The target was a bacterial protein, HicB-like antitoxin of toxin-antitoxin system domain-containing protein.

Target sequence: MNIALTAVFTKVPGGYVAYVEELPGANTQGATIEEARTNLEEAIQLVLEANRMLAEEELTDDSVRESYNLALV

Starting minibinder sequence: SLTKEEKKKIRYRKMRVIFRKLRKLLIENIEFLKKERKETKSKGDLELYNNQIKANEEMLEIVLEVLEWLKKQQ

This is the structural model for those sequences.
Amino acid sequence: MNIALTAVFTKVPGGYVAYVEELPGANTQGATIEEARTNLEEAIQLVLEANRMLAEEELTDDSVRESYNLALV
Amino acid sequence: SLTKEEKKKIRYRKMRVIFRKLRKLLIENIEFLKKERKETKSKGDLELYNNQIKANEEMLEIVLEVLEWLKKQQ
């Protein structure tokens, strides 16, 4: 199983801006592409965890949770 | 073993940590993007900055509401 995320890095005068096409809010910046990449990995983790925690708060006794492991082509 | 209430308290503590980190990230992004926007001479880059600032500000609003809600849960 692999769900691939797509990172976009754009060079700007102050360094790089970076975001993930599939995850609104997973964006960052860095002085170098390497810094931006590292910062983006952290942003991805924070956004996924934040979304999971918010979804967990919405659960009721009638809710059923399942893990999905999807293969992308 | 932890009770239901103890698990809820731990979860909210973790939420506060995560959302505070996300708040800091979003604020830093907005500050960076606004600085780049102010200094840019390119209309194409201006659209990039405006779109990214809007996305960050929209998420920051949600994050701040969550943090305010969490404060009331203490």

All structures and binding outcomes here were predicted by computation, not measured.

For the variant combining p.Leu25Phe, p.Phe32Ile and p.Met59Ile, predicted binding was weaker than for the starting sequence, which remained the template, the best design so far. On the binder's first helix, Phe25 reached beyond target Ala43 to Glu42 and Leu46, while Ile32 kept target Gln29 but lost Val12, Gly14 and Val17. On the second helix, Ile59 touched target Pro24 as well as Gly25. No single replacement could be blamed.

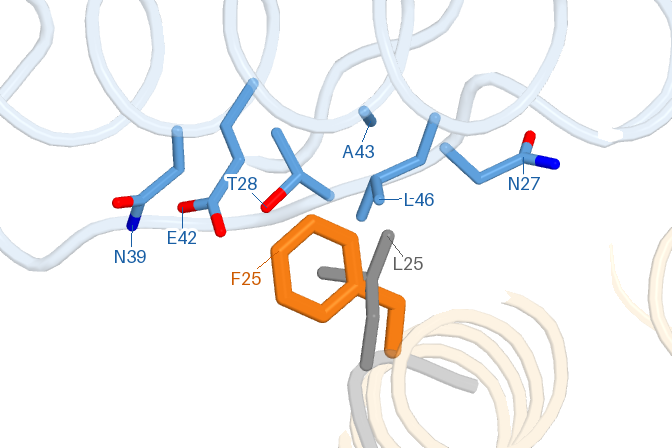
Binder p.Leu25Phe, with the old side chain in gray, the new in orange, and target residues including Glu42, Ala43 and Leu46 in blue. In every panel, a dashed line is a polar contact in that particular model; the text follows the consensus of the predictions, so the two can differ.

According to the model, p.Ile18Val likely had little effect on binding, so the template stayed. One carbon shorter, this first-helix side chain lost target Leu46 but still lay against Glu49, Ala50 and Met53 on the target's helix, which apparently sufficed.

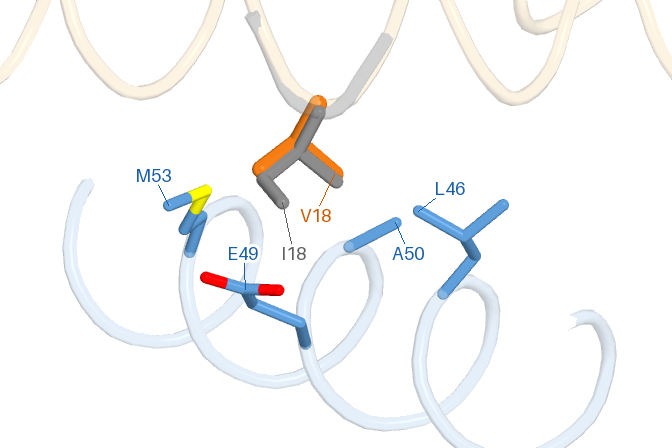
Binder p.Ile18Val beside target Leu46, Glu49, Ala50 and Met53.

Next, p.Phe32Ile was examined alone. Predicted binding was essentially unaffected, and it was not kept. Ile32 again touched only target Gln29, and binder Glu36 lost its hydrogen bond to the backbone of target Gly14. A smaller hydrophobic residue thus seemed adequate, suggesting that the earlier setback involved the other replacements or their combination.

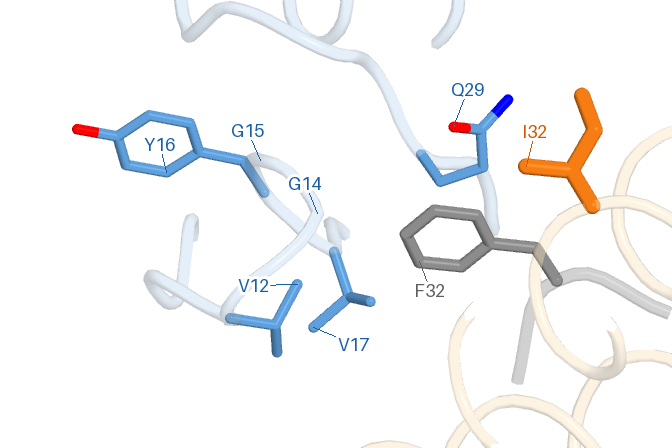
Binder p.Phe32Ile near target Val12, Gly14, Val17 and Gln29.

For the design carrying p.Ile18Val, p.Asp45Leu and p.Gln52Arg, binding was predicted to improve, and it became the template. Val18 behaved as before. On the second helix, Leu45 met the target's loop at Pro13, where aspartate had made no lasting contact. Arg52 lay against target Tyr19 and hydrogen-bonded to Asn27, both of which glutamine had only grazed. Since Val18 alone had been neutral, the gain probably involved one or both second-helix replacements.

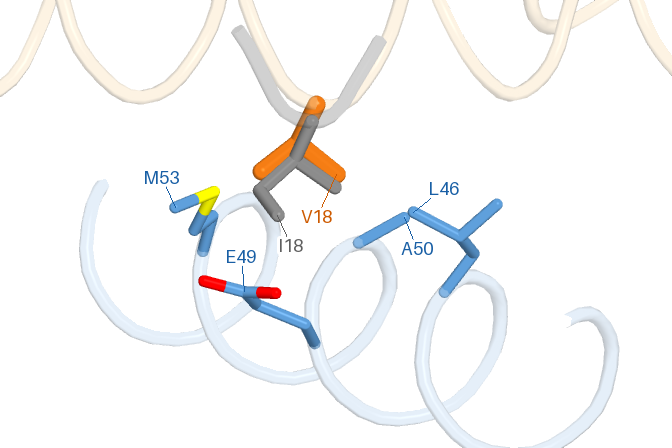
The binder's p.Ile18Val replacement facing target Leu46, Glu49, Ala50 and Met53.

The model indicated that p.Tyr49Phe likely left binding unchanged, and the template was retained. Either ring on the second helix rested on target Val12, so the hydroxyl appeared dispensable.

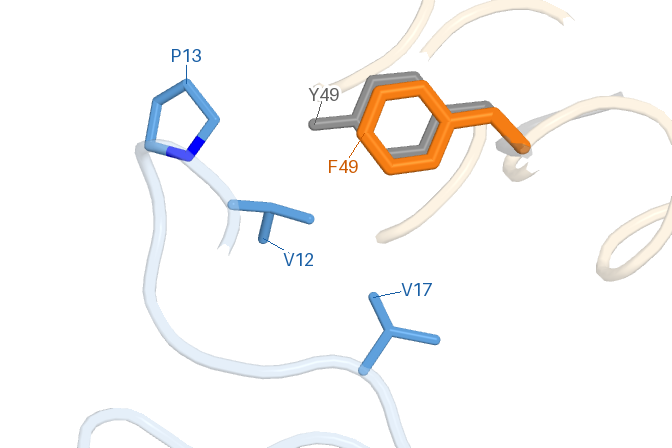
Binder p.Tyr49Phe with target Val12, Pro13 and Val17.

When p.Tyr12Asn, p.Leu25Met and p.Phe32Glu were examined together, predicted binding fell, and these first-helix replacements were dropped. Asn12 lost tyrosine's hydrogen bond and packing with target Glu57, while Met25 still met target Ala43. Glu32 left target Val12 and Gly14 and only brushed Gln29. A charge beside that partly nonpolar patch may have been costly, although its effect was not isolated.

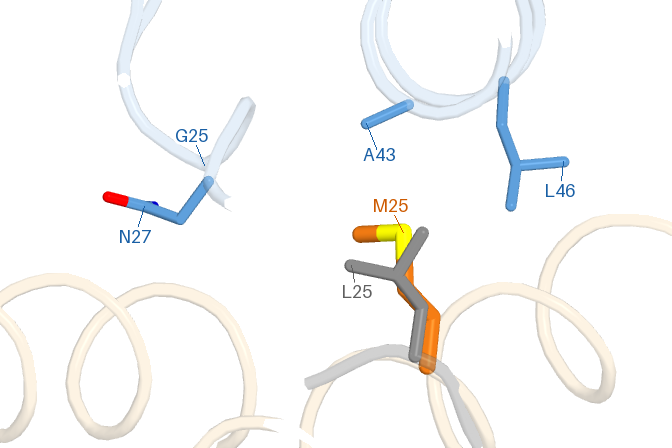
Binder p.Leu25Met among target Gly25, Asn27, Ala43 and Leu46.

For the p.Phe32Gln variant, modelled binding was weaker, so the template kept phenylalanine. Gln32 retained target Gln29 but lost Val12 and Gly14. Isoleucine had given up those contacts without penalty in the earlier template, so polarity seemed a better explanation than the missing contacts alone.

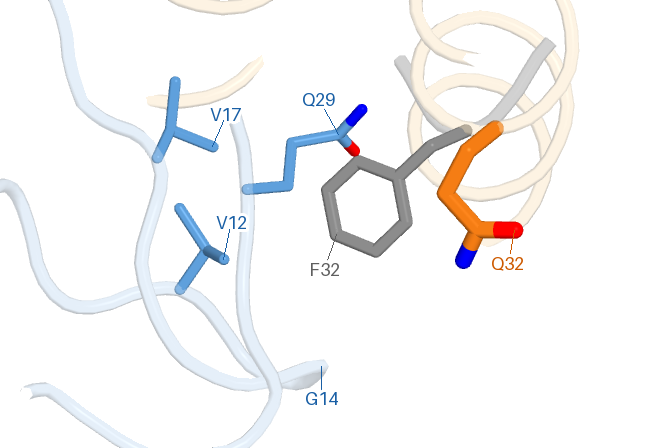
Binder p.Phe32Gln beside target Val12, Gly14, Val17 and Gln29.

By the model's account, p.Phe19Leu likely diminished binding, and it was set aside. From the first helix, Phe19 had pressed against Ala50 and Leu54 on the target's helix, whereas leucine scarcely reached Ala50. Both side chains are hydrophobic, so this spot probably needed the ring's size and shape.

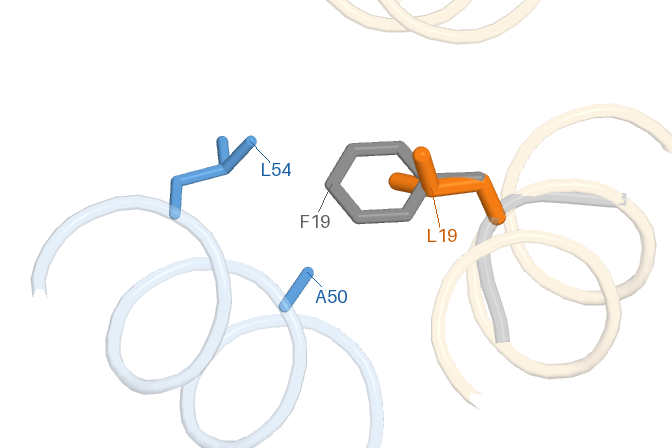
Binder p.Phe19Leu opposite target Ala50 and Leu54.

The next design examined p.Leu26Tyr. Predicted binding was enhanced, and the replacement joined the template. Leu26, on the first helix, had only skimmed Gly25 in a target loop. Tyrosine settled against it and hydrogen-bonded to its backbone, while binder Met59 gained target Pro24. Glycine leaves its backbone accessible, which plausibly suited a flat ring tipped with a hydroxyl.

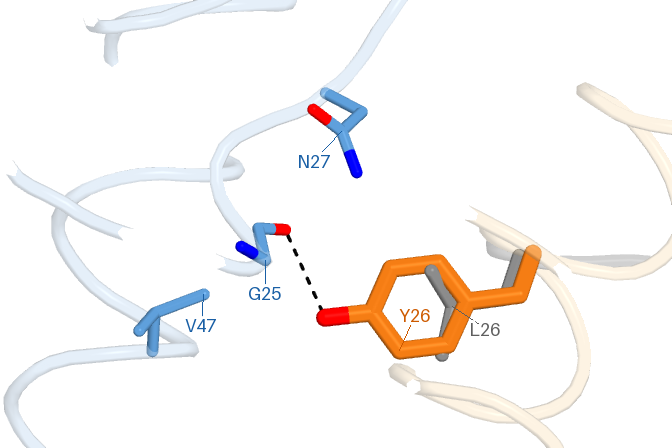
Binder p.Leu26Tyr near target Gly25, Asn27 and Val47.

For the variant with p.Tyr12Asn, p.Arg13Glu and p.Arg52Ile, computed binding was about the same, and the template stood. Asn12 hardly reached target Glu57, and binder position 13 had no stable partner with either charge. Ile52 lost target Tyr19 and the hydrogen bond to Asn27, but binder Asn29 and Asn56 formed new bonds to that asparagine, perhaps compensating.

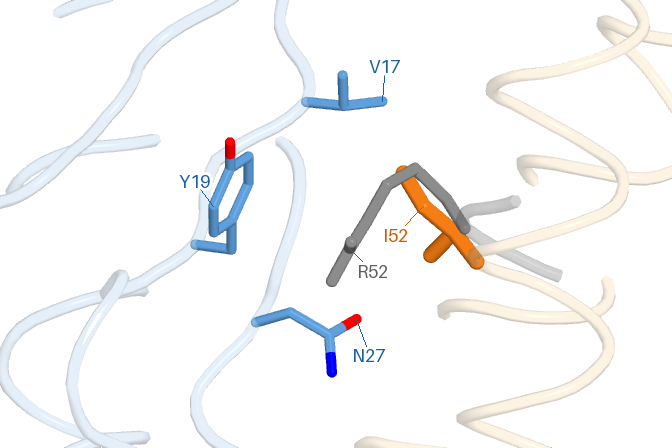
Binder p.Arg52Ile with target Val17, Tyr19 and Asn27.

The prediction suggested that p.Leu48Met made little difference to binding, and it was not adopted. The longer, flexible methionine on the second helix kept target Thr10 and added Val17, both on strands. Extra contact did not automatically make a better design.

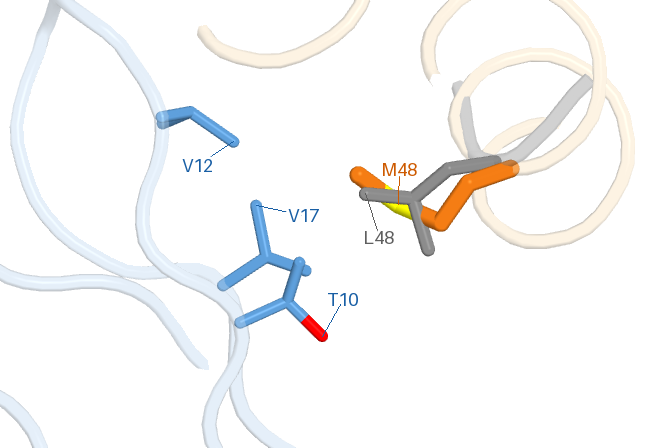
Binder p.Leu48Met beside target Thr10, Val12 and Val17.

Then p.Lys14Tyr, p.Lys21Val and p.Leu22Tyr were examined together. Predicted binding fell sharply, and none was kept. On the template's first helix, Lys21 and Leu22 had both leaned on target Leu46, while Lys14 had grazed target Met53. The altered binder could not be placed reliably, so there were no new contacts to explain the result. Crowding by Tyr22 was only one possibility.

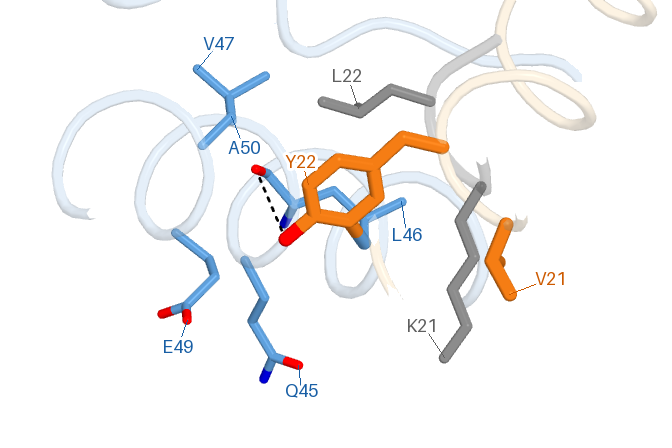
Binder p.Leu22Tyr and p.Lys21Val with target Gln45, Leu46, Val47, Glu49 and Ala50.

For the p.Asn56Leu variant, the interface was predicted to bind less well, leaving the template unchanged. Both side chains reached from the second helix to target Asn27, so the contacts did not explain the loss. Possibly a purely nonpolar group made a poor neighbour for the target's amide.

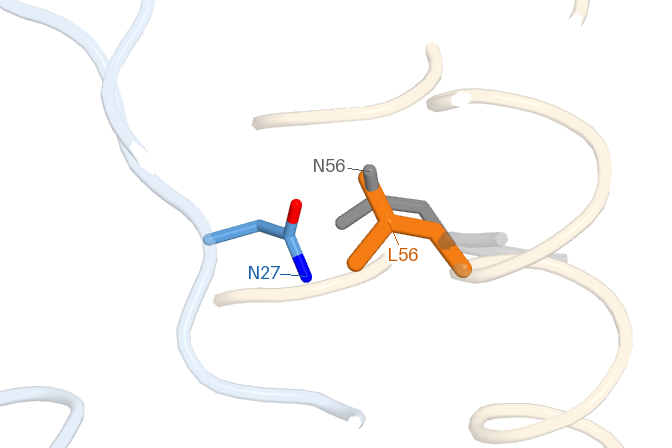
Binder p.Asn56Leu next to target Asn27.

Judging from the model, p.Arg11Lys, p.Lys14Ala and p.Arg52Ile together likely had little effect on binding, and the template stayed. On the first helix, Lys11 preserved the positive charge and the salt bridge to target Glu57, and Ala14 remained marginal to target Met53. Ile52 again gave up arginine's hold on target Tyr19 and Asn27, while binder Asn29 and Asn56 again gained hydrogen bonds to the latter. Arg52 therefore looked replaceable, at least in these combinations.

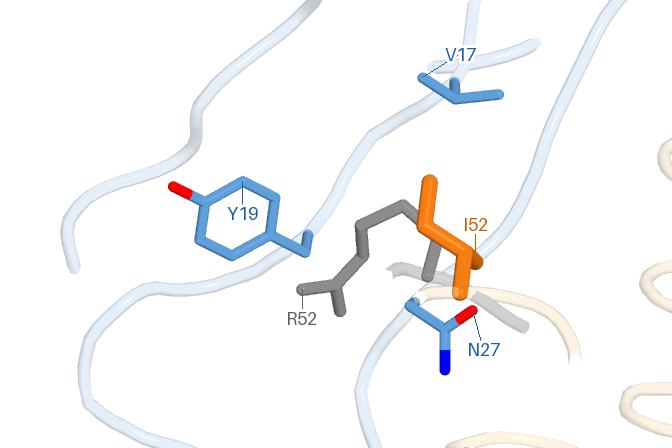
The binder's p.Arg52Ile replacement facing target Val17, Tyr19 and Asn27.

When p.Asn29Arg was examined, predicted binding was greatly diminished, and the template kept asparagine. On the first helix, Asn29 had hydrogen-bonded to the backbone of target Asn27 and rested on Thr28. Arginine touched target Val17, Asn27 and Thr28, bonding to Asn27 and the Thr28 backbone. However, binder Leu33 lost target Val17, and binder Leu48 lost target Thr10. The long, charged side chain may have disturbed a close fit against the target's strands.

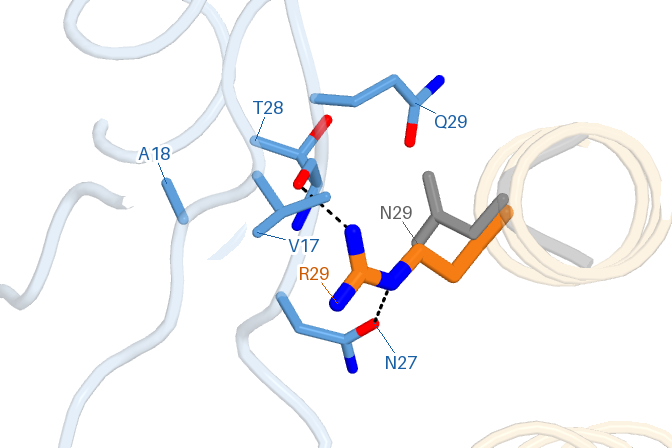
Binder p.Asn29Arg among target Val17, Asn27, Thr28 and Gln29.

For the design with p.Lys8Arg, p.Lys14Ala and p.Asn56Asp, expected binding was much like that of the template, which was retained. Binder position 8, early in the first helix, had no lasting contact before or after, and Ala14 only brushed target Met53. Asp56 hydrogen-bonded to target Asn27 where asparagine had simply touched it. Set beside the leucine result, this suggested a preference for a small polar residue.

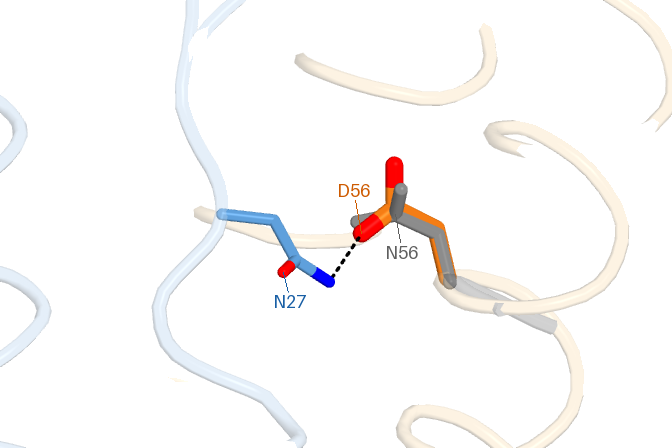
Binder p.Asn56Asp next to target Asn27.

From what the model showed, p.Arg11His likely left binding about the same, and it was not carried forward. His11 exchanged the salt bridge with target Glu57 for a hydrogen bond and touched target Met53, while binder Tyr12 stopped packing against Glu57. Several kinds of polar partner apparently served this glutamate.

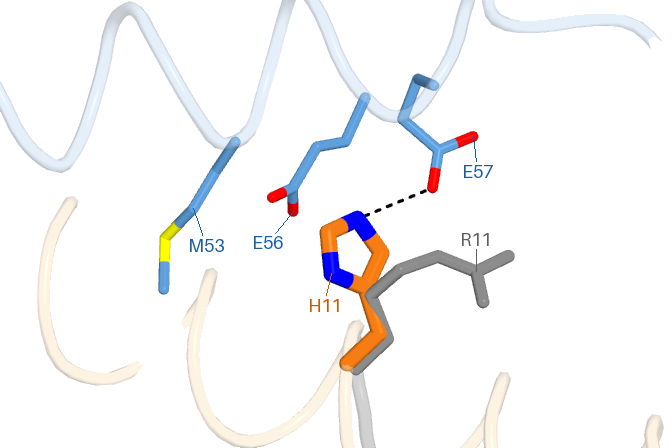
Binder p.Arg11His near target Met53, Glu56 and Glu57.

The best design overall carried p.Ile18Val, p.Leu26Tyr, p.Asp45Leu and p.Gln52Arg. It was predicted to bind far better than the starting sequence, with a confidently modelled interface.

Final sequence: SLTKEEKKKIRYRKMRVVFRKLRKLYIENIEFLKKERKETKSKGLLELYNNRIKANEEMLEIVLEVLEWLKKQQ

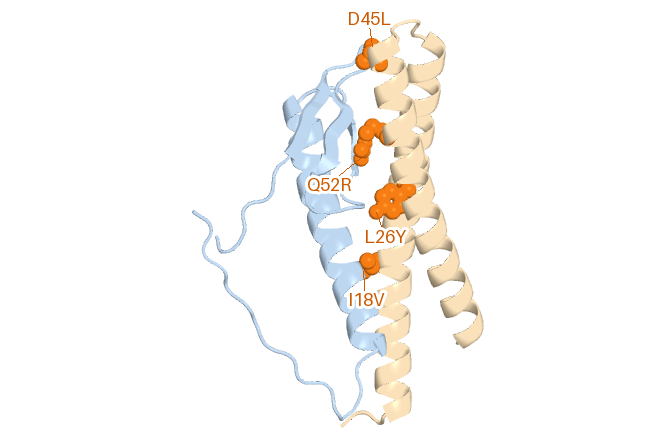
The whole final complex, with the target in pale blue, the binder in pale orange, and side chains that differ from the start as orange spheres.

Against the target's helix, the predictions favored a largely hydrophobic binder face, with phenylalanine at 19, valine or isoleucine at 18, and further packing from Met15, Lys21, Leu22 and Leu25. Binder position 26 did better with tyrosine reaching the backbone of target Gly25, the only gain traced to a single replacement. Around target Asn27, they favored compact polar side chains at binder positions 29 and 56, especially Asn29, while position 32 preferred a hydrophobic one.

Binder Leu45 and Arg52 were favored as part of a group, although Leu45 had no steady contact in the final complex and Arg52 appeared replaceable. Binder position 11 tolerated arginine or histidine, and lysine in combination, while 49 accepted tyrosine or phenylalanine. The predictions argued against shrinking Phe19 to leucine, making 32 polar or putting leucine at 56, and most strongly against arginine at 29 or the combination of Tyr14, Val21 and Tyr22.